How changes in a minibinder alter its modelled grip on carbon monoxide dehydrogenase

Target, carbon monoxide dehydrogenase from Chloroflexota (possibly one domain of it): MILKDSFTVDAPLEDVWAFLQDIPRLSACIPGIEEVEEIEPDVYRGVMKVKVGPLSAKFSGQVKVLERVAPERLVALVEGEDHSSASSAKATFKGVLTREKNGTRLEYETDVSMRGRLAQFGFAVIRGTAKKMTGIFAKNMQEALKS
Starting binder, an 82-residue minibinder: SEKAEFLDEAFDFMAEANHLIEEYEDEDPEAVAVLKKLQSRGTKLYEEARDNPNISEKRLRKLRRILRELRAKLDEVKRKLQ

The target belongs to an enzyme that oxidizes carbon monoxide to carbon dioxide. The site studied here is a compact patch. Target residues G53 and P54 lie in a loop and lead into L55 on a strand. S84 and S85 sit on one helix, while R117, Q120, F121 and V125 lie on another. The patch therefore mixes greasy surface (P54, L55, F121, V125), small polar serines, and one strong positive charge, R117. The binder has three helices. The starting design has no reliable modelled placement on the target, so its contacts cannot be read.

Every structure and every binding effect below is computed, not measured in a laboratory, and should be read as a prediction.

Each candidate is made from the reference, which is the best design so far. A candidate replaces the reference only if it is predicted to bind better. Try to guess each answer before reading on.

1. What happens when two mutations on the binder's helix 1, F11->Y and E22->K, are made together? The first adds a hydroxyl to an aromatic ring, and the second turns a negative charge positive. What the old residues touch is unknown, because the reference has no dependable pose. The pair is disfavored by the calculation, and the starting design remains the reference. The candidate has no dependable pose either, so contacts cannot explain the result or divide the blame between the two mutations.

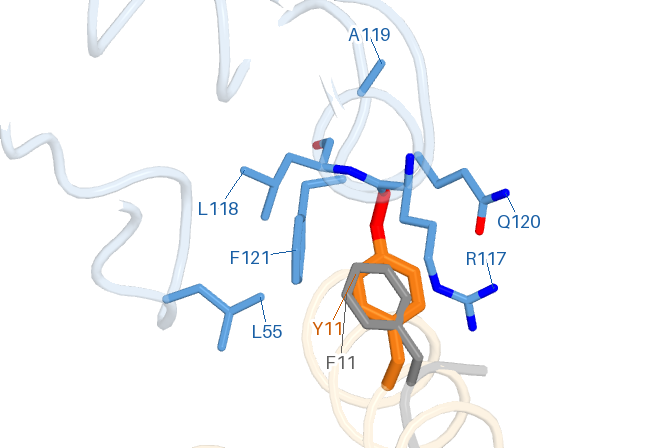
Close-up of F11->Y with target residues L55, R117, Q120 and F121 among those drawn; the old side chain is gray, the new one orange and the target's residues blue. These views use one predicted model apiece and draw its polar contacts as dashes; the text follows the consensus of the predictions, so the two can differ.

2. Does a large aromatic side chain suit position 39 on the binder's helix 2? The mutation is Q39->F, which swaps a polar, flexible side chain for a greasy ring. The contacts of Q39 cannot yet be read. The candidate is expected to be a weaker binder, so the reference is unchanged. F39 has no settled contacts in the model, and the cause stays open.

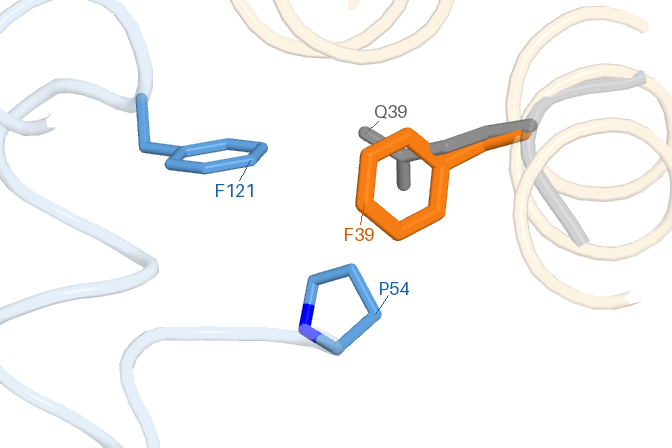
Close-up of Q39->F near target residues P54 and F121, with the old binder laid onto the new pose.

3. How much can one methylene group matter? At position 47 on helix 2, the mutation E47->D keeps the negative charge but shortens the side chain. Again, nothing certain can be said about what E47 touches. This mutation is predicted to be harmful, and the reference carries on without it. With no trustworthy pose before or after, the contacts offer no reason.

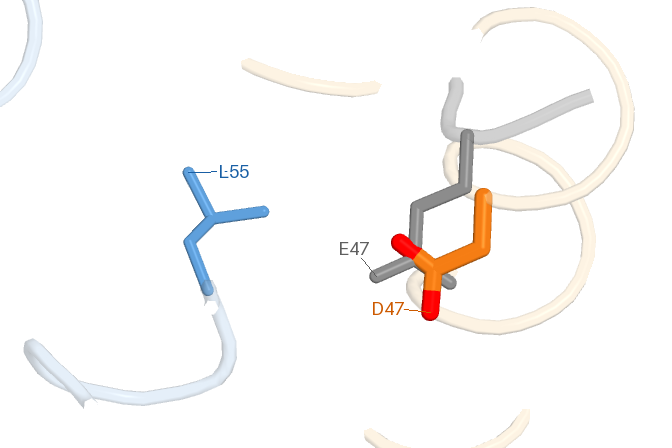
Close-up of E47->D beside target residue L55.

4. What if a side chain on helix 1 grows longer while keeping its amide? The mutation is N18->Q, and the contacts of N18 are as unclear as the others so far. This candidate is favored by the calculation and becomes the new reference. Now there is a pose to read: binder Q18 rests against target residues F121 and V125. A likely reason is reach, since glutamine is one methylene longer than asparagine and has more nonpolar surface to lay against these two greasy residues.

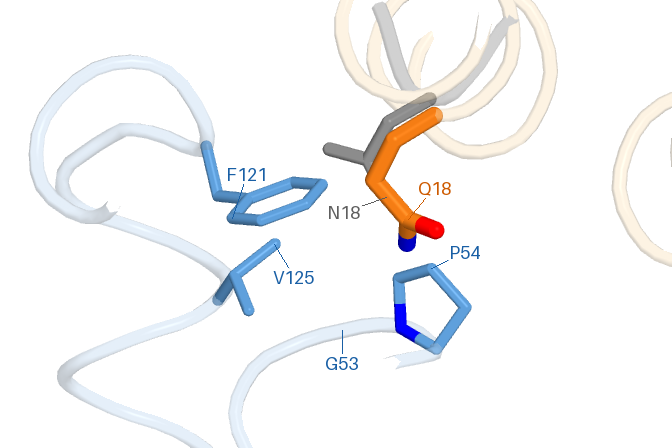
Close-up of N18->Q with target residues G53, P54, F121 and V125.

5. Binder D8, on helix 1, forms a salt bridge with target R117. What does it cost to remove that charge with D8->V? By the calculation, next to nothing: the mutation is predicted to be harmless, about level with the reference, which stays as it is. V8 only grazes R117, as expected of a side chain that cannot pair with a charge. Elsewhere, binder M14 settles against F121, and binder R50 reaches S84 and hydrogen-bonds to the backbone of S56. These gains may offset the lost salt bridge.

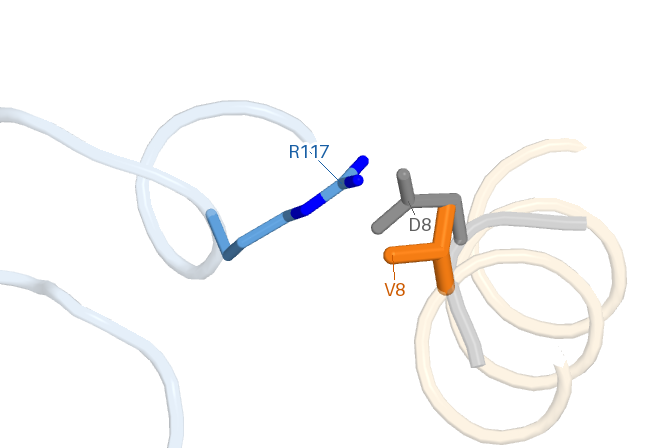
Close-up of D8->V beside target residue R117.

6. Next come two mutations at once, F11->H on helix 1 and T43->D on helix 2. In the reference, binder F11 lies against L55, R117, L118, Q120 and F121 of the target, and binder T43 lies against P54. Can more polar side chains do these jobs? The candidate is expected to be a much weaker binder, and the reference holds. The model no longer finds a dependable pose, so no new contacts can be named. Both mutations put polar or charged groups where greasy surface was being covered, which may be the trouble, but the two effects cannot be separated.

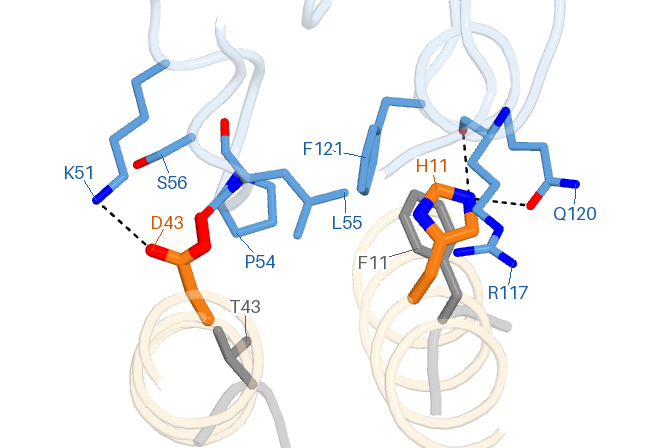
Close-up of F11->H and T43->D with target residues P54, L55, R117, Q120 and F121 among those drawn.

7. Can lysine stand in at two places, through D12->K on helix 1 and R50->K on helix 2? Binder D12 has only a light touch on target Q120, and R50 has similarly light contact with L55 and S84. Together the mutations are predicted to be harmless, with no real change, and are not carried forward. K12 still skims Q120, while K50 sits more firmly against S84. Binder L7 gains contact with R117 and Q18 with G53, but H19 loses a hydrogen bond to the backbone of Q120. The gains and the loss may simply balance.

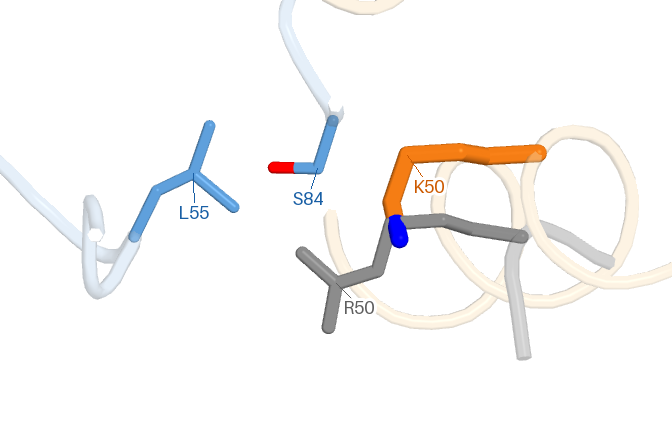
Close-up of R50->K with target residues L55 and S84.

8. Consider A4->N and D12->R, both on helix 1. Binder A4 has no steady contact with the target, and D12 only brushes Q120. Can changes at such lightly used positions matter? The pair is predicted to be helpful, and it becomes the reference. Yet the new direct contacts are slight: N4 just meets R117, and R12 brushes Q120 much as D12 did. Binder Q18 also comes to rest against G53. These contacts do not fully account for the gain, and nothing here shows which mutation matters more.

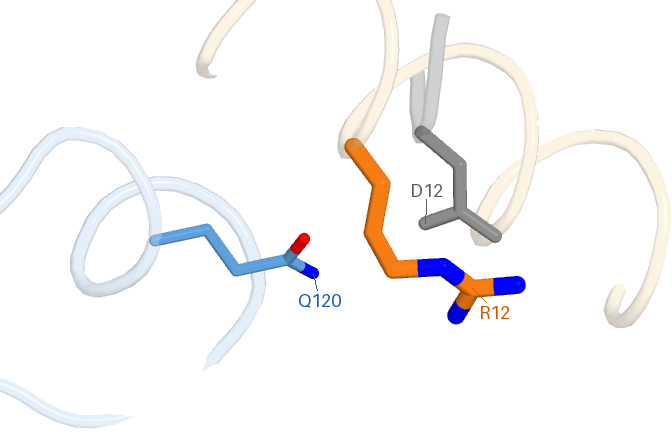
Close-up of D12->R beside target residue Q120.

9. Binder E22, near the end of helix 1, lies against target V125. Would a tyrosine, E22->Y, use that greasy neighbor better? The calculation sees no meaningful difference, so the reference keeps E22. Y22 leaves V125 and makes only faint contact with A124. Binder N4 gains a hydrogen bond to R117 and M14 gains contact with F121, while A15 loses Q120 and H19 loses F121. The extra ring seems to find little to cover here, and the changes elsewhere run both ways.

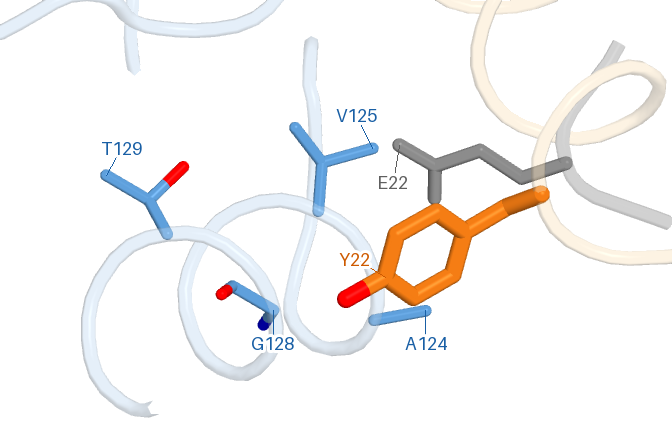
Close-up of E22->Y with target residues A124, V125, G128 and T129.

10. What is a single hydroxyl worth? Binder Y46, on helix 2, touches both L55 and R117 of the target, and Y46->F removes only its hydroxyl group. The candidate is disfavored by the calculation, so Y46 stays in the reference. F46 keeps its contact with L55 but loses the one with R117. The likely lesson is that the polar hydroxyl helps tyrosine serve a greasy residue and a charged one at once.

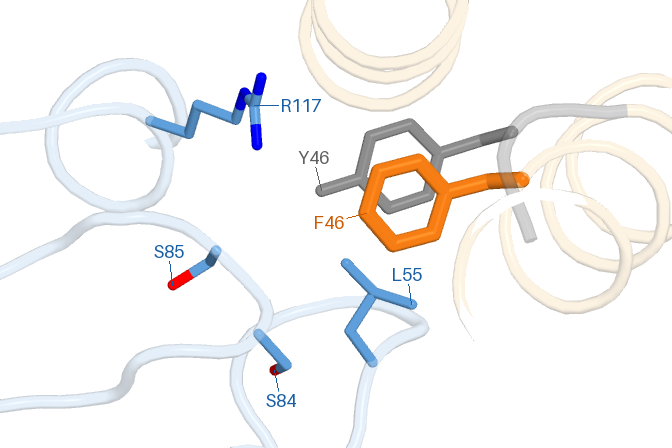
Close-up of Y46->F with target residues L55, S84, S85 and R117.

11. Binder R12 lightly touches target Q120. Does a greasy ring do more at this spot, through R12->F? It is expected to be a weaker binder than the reference, which keeps arginine. F12 makes the same faint contact with Q120 and nothing more. A large nonpolar side chain beside a polar residue, with so little contact, probably has little to gain.

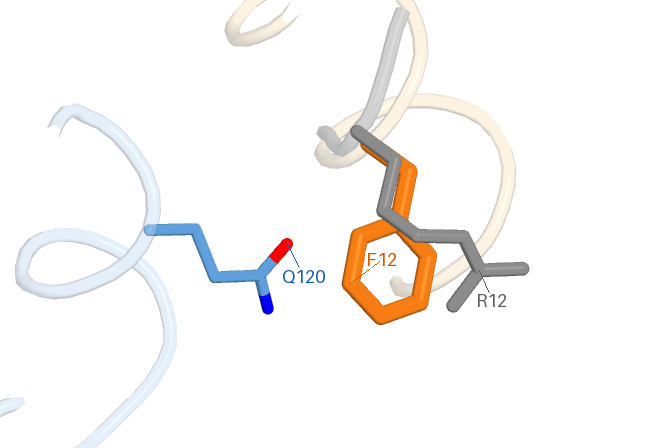
Close-up of R12->F beside target residue Q120.

12. On helix 1, binder L7 lies against target R117. What does L7->Y, a larger and partly polar side chain, do there? The mutation is favored by the calculation, and the reference now carries Y7. The new residue contacts R117 just as the old one did, so its own contact does not explain the gain. The surroundings shift more: N4 hydrogen-bonds to R117, F11 moves from Q120 to S85, and M14 meets F121, while H19 loses F121. The benefit may come from this rearrangement.

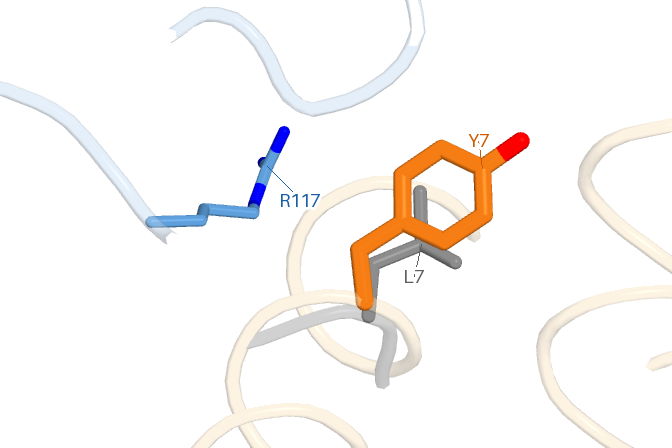
Close-up of L7->Y beside target residue R117.

13. Two mutations come together again: A15->S on helix 1 and E47->L on helix 2. Binder A15 sits against target F121, and E47 makes slight contact with L55. Do a small hydroxyl and a greasy side chain improve matters? Together they are predicted to be harmless, and the reference does not change. S15 keeps F121 and adds a hydrogen bond to the backbone of Q120, L47 still only skims L55, and binder F11 loses S85. The new hydrogen bond may be paid for by that loss.

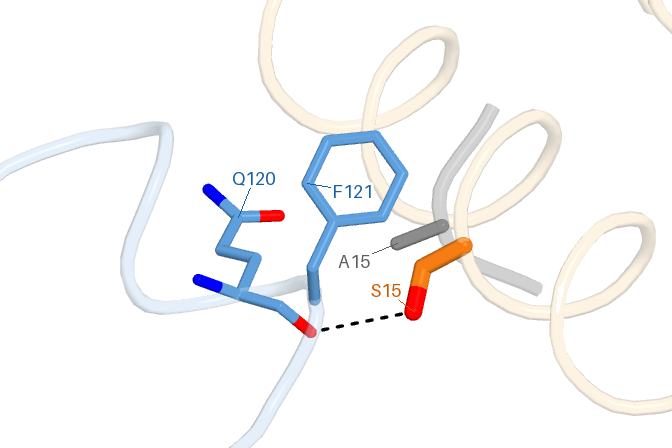
Close-up of A15->S with target residues Q120 and F121.

14. What if two neighbors on helix 1 both lose their rings, through Y7->L and F11->V? Binder Y7 lies against R117, and F11 spreads over L55, S85, R117, L118 and F121. The first mutation restores the original leucine. The pair is expected to be a stronger binder than the reference and replaces it. L7 still contacts R117, and V11 touches R117, Q120 and F121. Binder Y46 gains contact with R117 but gives up a hydrogen bond to the backbone of S84. Perhaps the smaller but still greasy V11 leaves room for Y46 to share R117, though the two mutations cannot be judged separately.

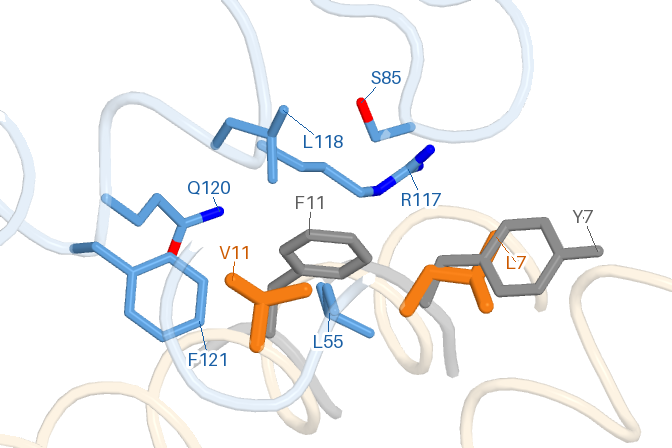
Close-up of F11->V and Y7->L with target residues L55, S85, R117, L118, Q120 and F121.

15. Binder T43, on helix 2, has light contact with P54 and L55. Would a fully nonpolar side chain of similar size, T43->V, do better beside these greasy residues? The calculation puts it level with the reference, which keeps threonine. V43 does sit more closely against both residues, but the two side chains are much alike in size, so the difference may be too small to count.

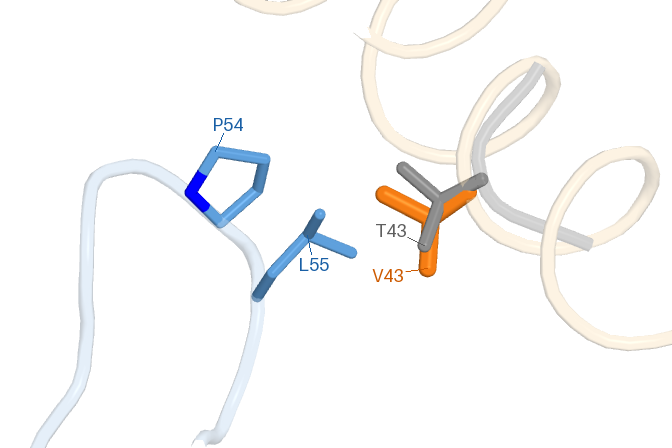
Close-up of T43->V with target residues P54 and L55.

16. On helix 3, binder E76 has no steady contact with the target. Does reversing its charge with E76->R have any effect? The mutation is predicted to be harmless, neither gaining nor losing, and the reference is kept. R76 makes no steady contact either, so the position probably lies outside the interface.

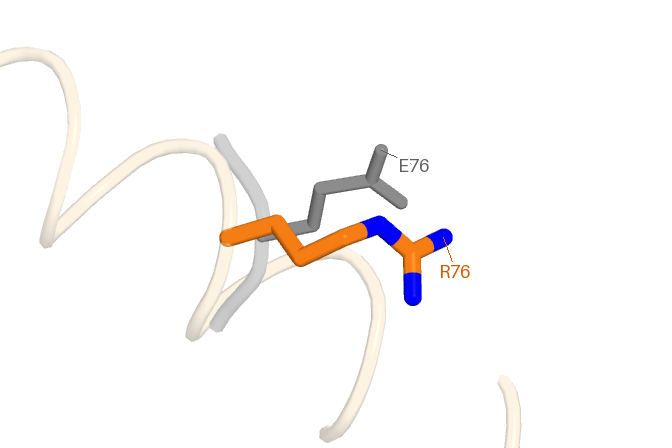
Close-up of E76->R, where no target residue is close enough to be drawn.

17. Now H19->L on helix 1 is paired with Y46->H on helix 2. Binder H19 hydrogen-bonds to the backbone of F121, and Y46 lies against L55 and R117. The candidate is predicted to be harmful, and both original residues stay. L19 trades its hydrogen bond for contact with V125, while H46 only grazes L55 and loses R117. V11 gains L55 and the backbone of R12 hydrogen-bonds to Q120, but M14 loses F121. The smaller ring at 46 probably covers less, in keeping with the harm predicted for Y46->F, though the share due to H19->L is unknown.

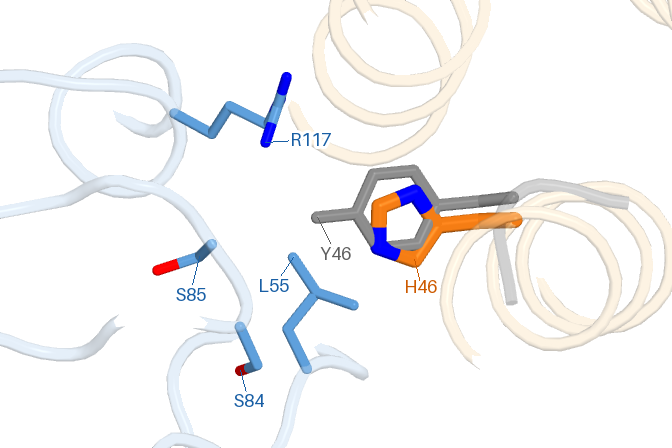
Close-up of Y46->H with target residues L55, S84, S85 and R117.

18. Binder Q18 lies against G53, F121 and V125. Can another polar side chain, this time a ring, take its place through Q18->H? The candidate is strongly disfavored by the calculation, and the reference keeps glutamine. H18 holds on to G53 alone, losing both F121 and V125. A new hydrogen bond from binder D8 to Q120 does not make up for this. Histidine is polar too, so polarity alone is not enough; glutamine's long, flexible chain is the likelier advantage.

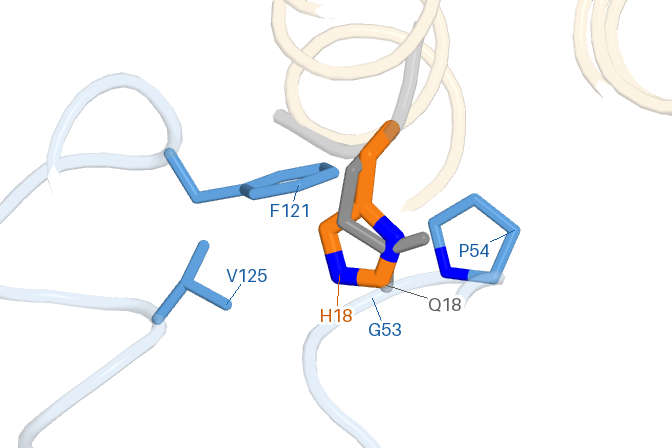
Close-up of Q18->H with target residues G53, P54, F121 and V125.

The best design overall is the candidate that brought in L7 and V11 together. Compared with the starting binder it carries A4->N, F11->V, D12->R and N18->Q, with L7 back to its original identity. It is predicted to be a far stronger binder than the start, and its modelled interface is a confident one.

Final binder: SEKNEFLDEAVRFMAEAQHLIEEYEDEDPEAVAVLKKLQSRGTKLYEEARDNPNISEKRLRKLRRILRELRAKLDEVKRKLQ

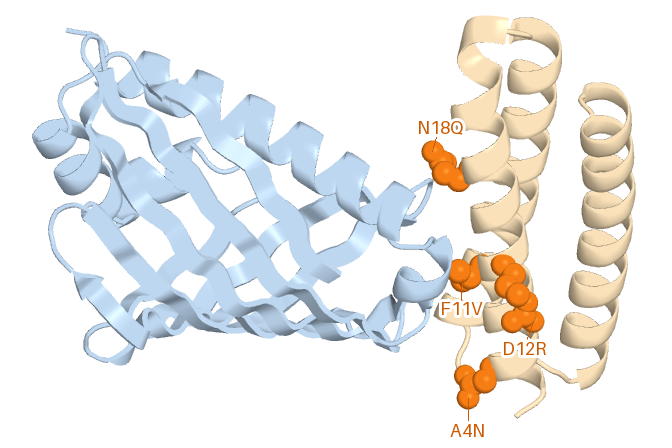
The whole final complex, with the target in pale blue, the binder in pale orange and the side chains that differ from the start as orange spheres.

What does this target want from a binder? The predictions favor a first helix that lies along the target helix carrying R117, Q120, F121 and V125, with a second helix covering P54, L55 and S84.

Position 18 gives the clearest lesson. It wants a long, flexible, polar side chain with enough nonpolar length to cover F121 and V125, and glutamine is favored over both asparagine and histidine. Position 46 wants tyrosine, which serves L55 and R117 together. Phenylalanine is disfavored there, and histidine also fares badly, though only in a paired test.

Position 11 appears to want a greasy side chain. Valine is in the best design and phenylalanine served before it, while tyrosine and histidine appear only in disfavored pairs. Position 7 accepts leucine or tyrosine against R117, and the better choice may depend on its neighbor at 11.

Around R117, the final model has a salt bridge from D8 and a hydrogen bond from N4. Both suit a positive charge, but D8->V was predicted harmless in an earlier reference, so the salt bridge may not be essential. At position 12, arginine is favored over phenylalanine, while its advantage over aspartate was seen only alongside A4->N. M14 and A15 add nonpolar contact with F121, and H19 offers a hydrogen bond to its backbone.

The predictions advise against placing a greasy ring where it finds little to cover, as at 12, and against trimming the tyrosine at 46. Polar or charged replacements at 11 and 43 also look risky, although they were tested together. Positions that stay clear of the target, such as 76, offer little to gain.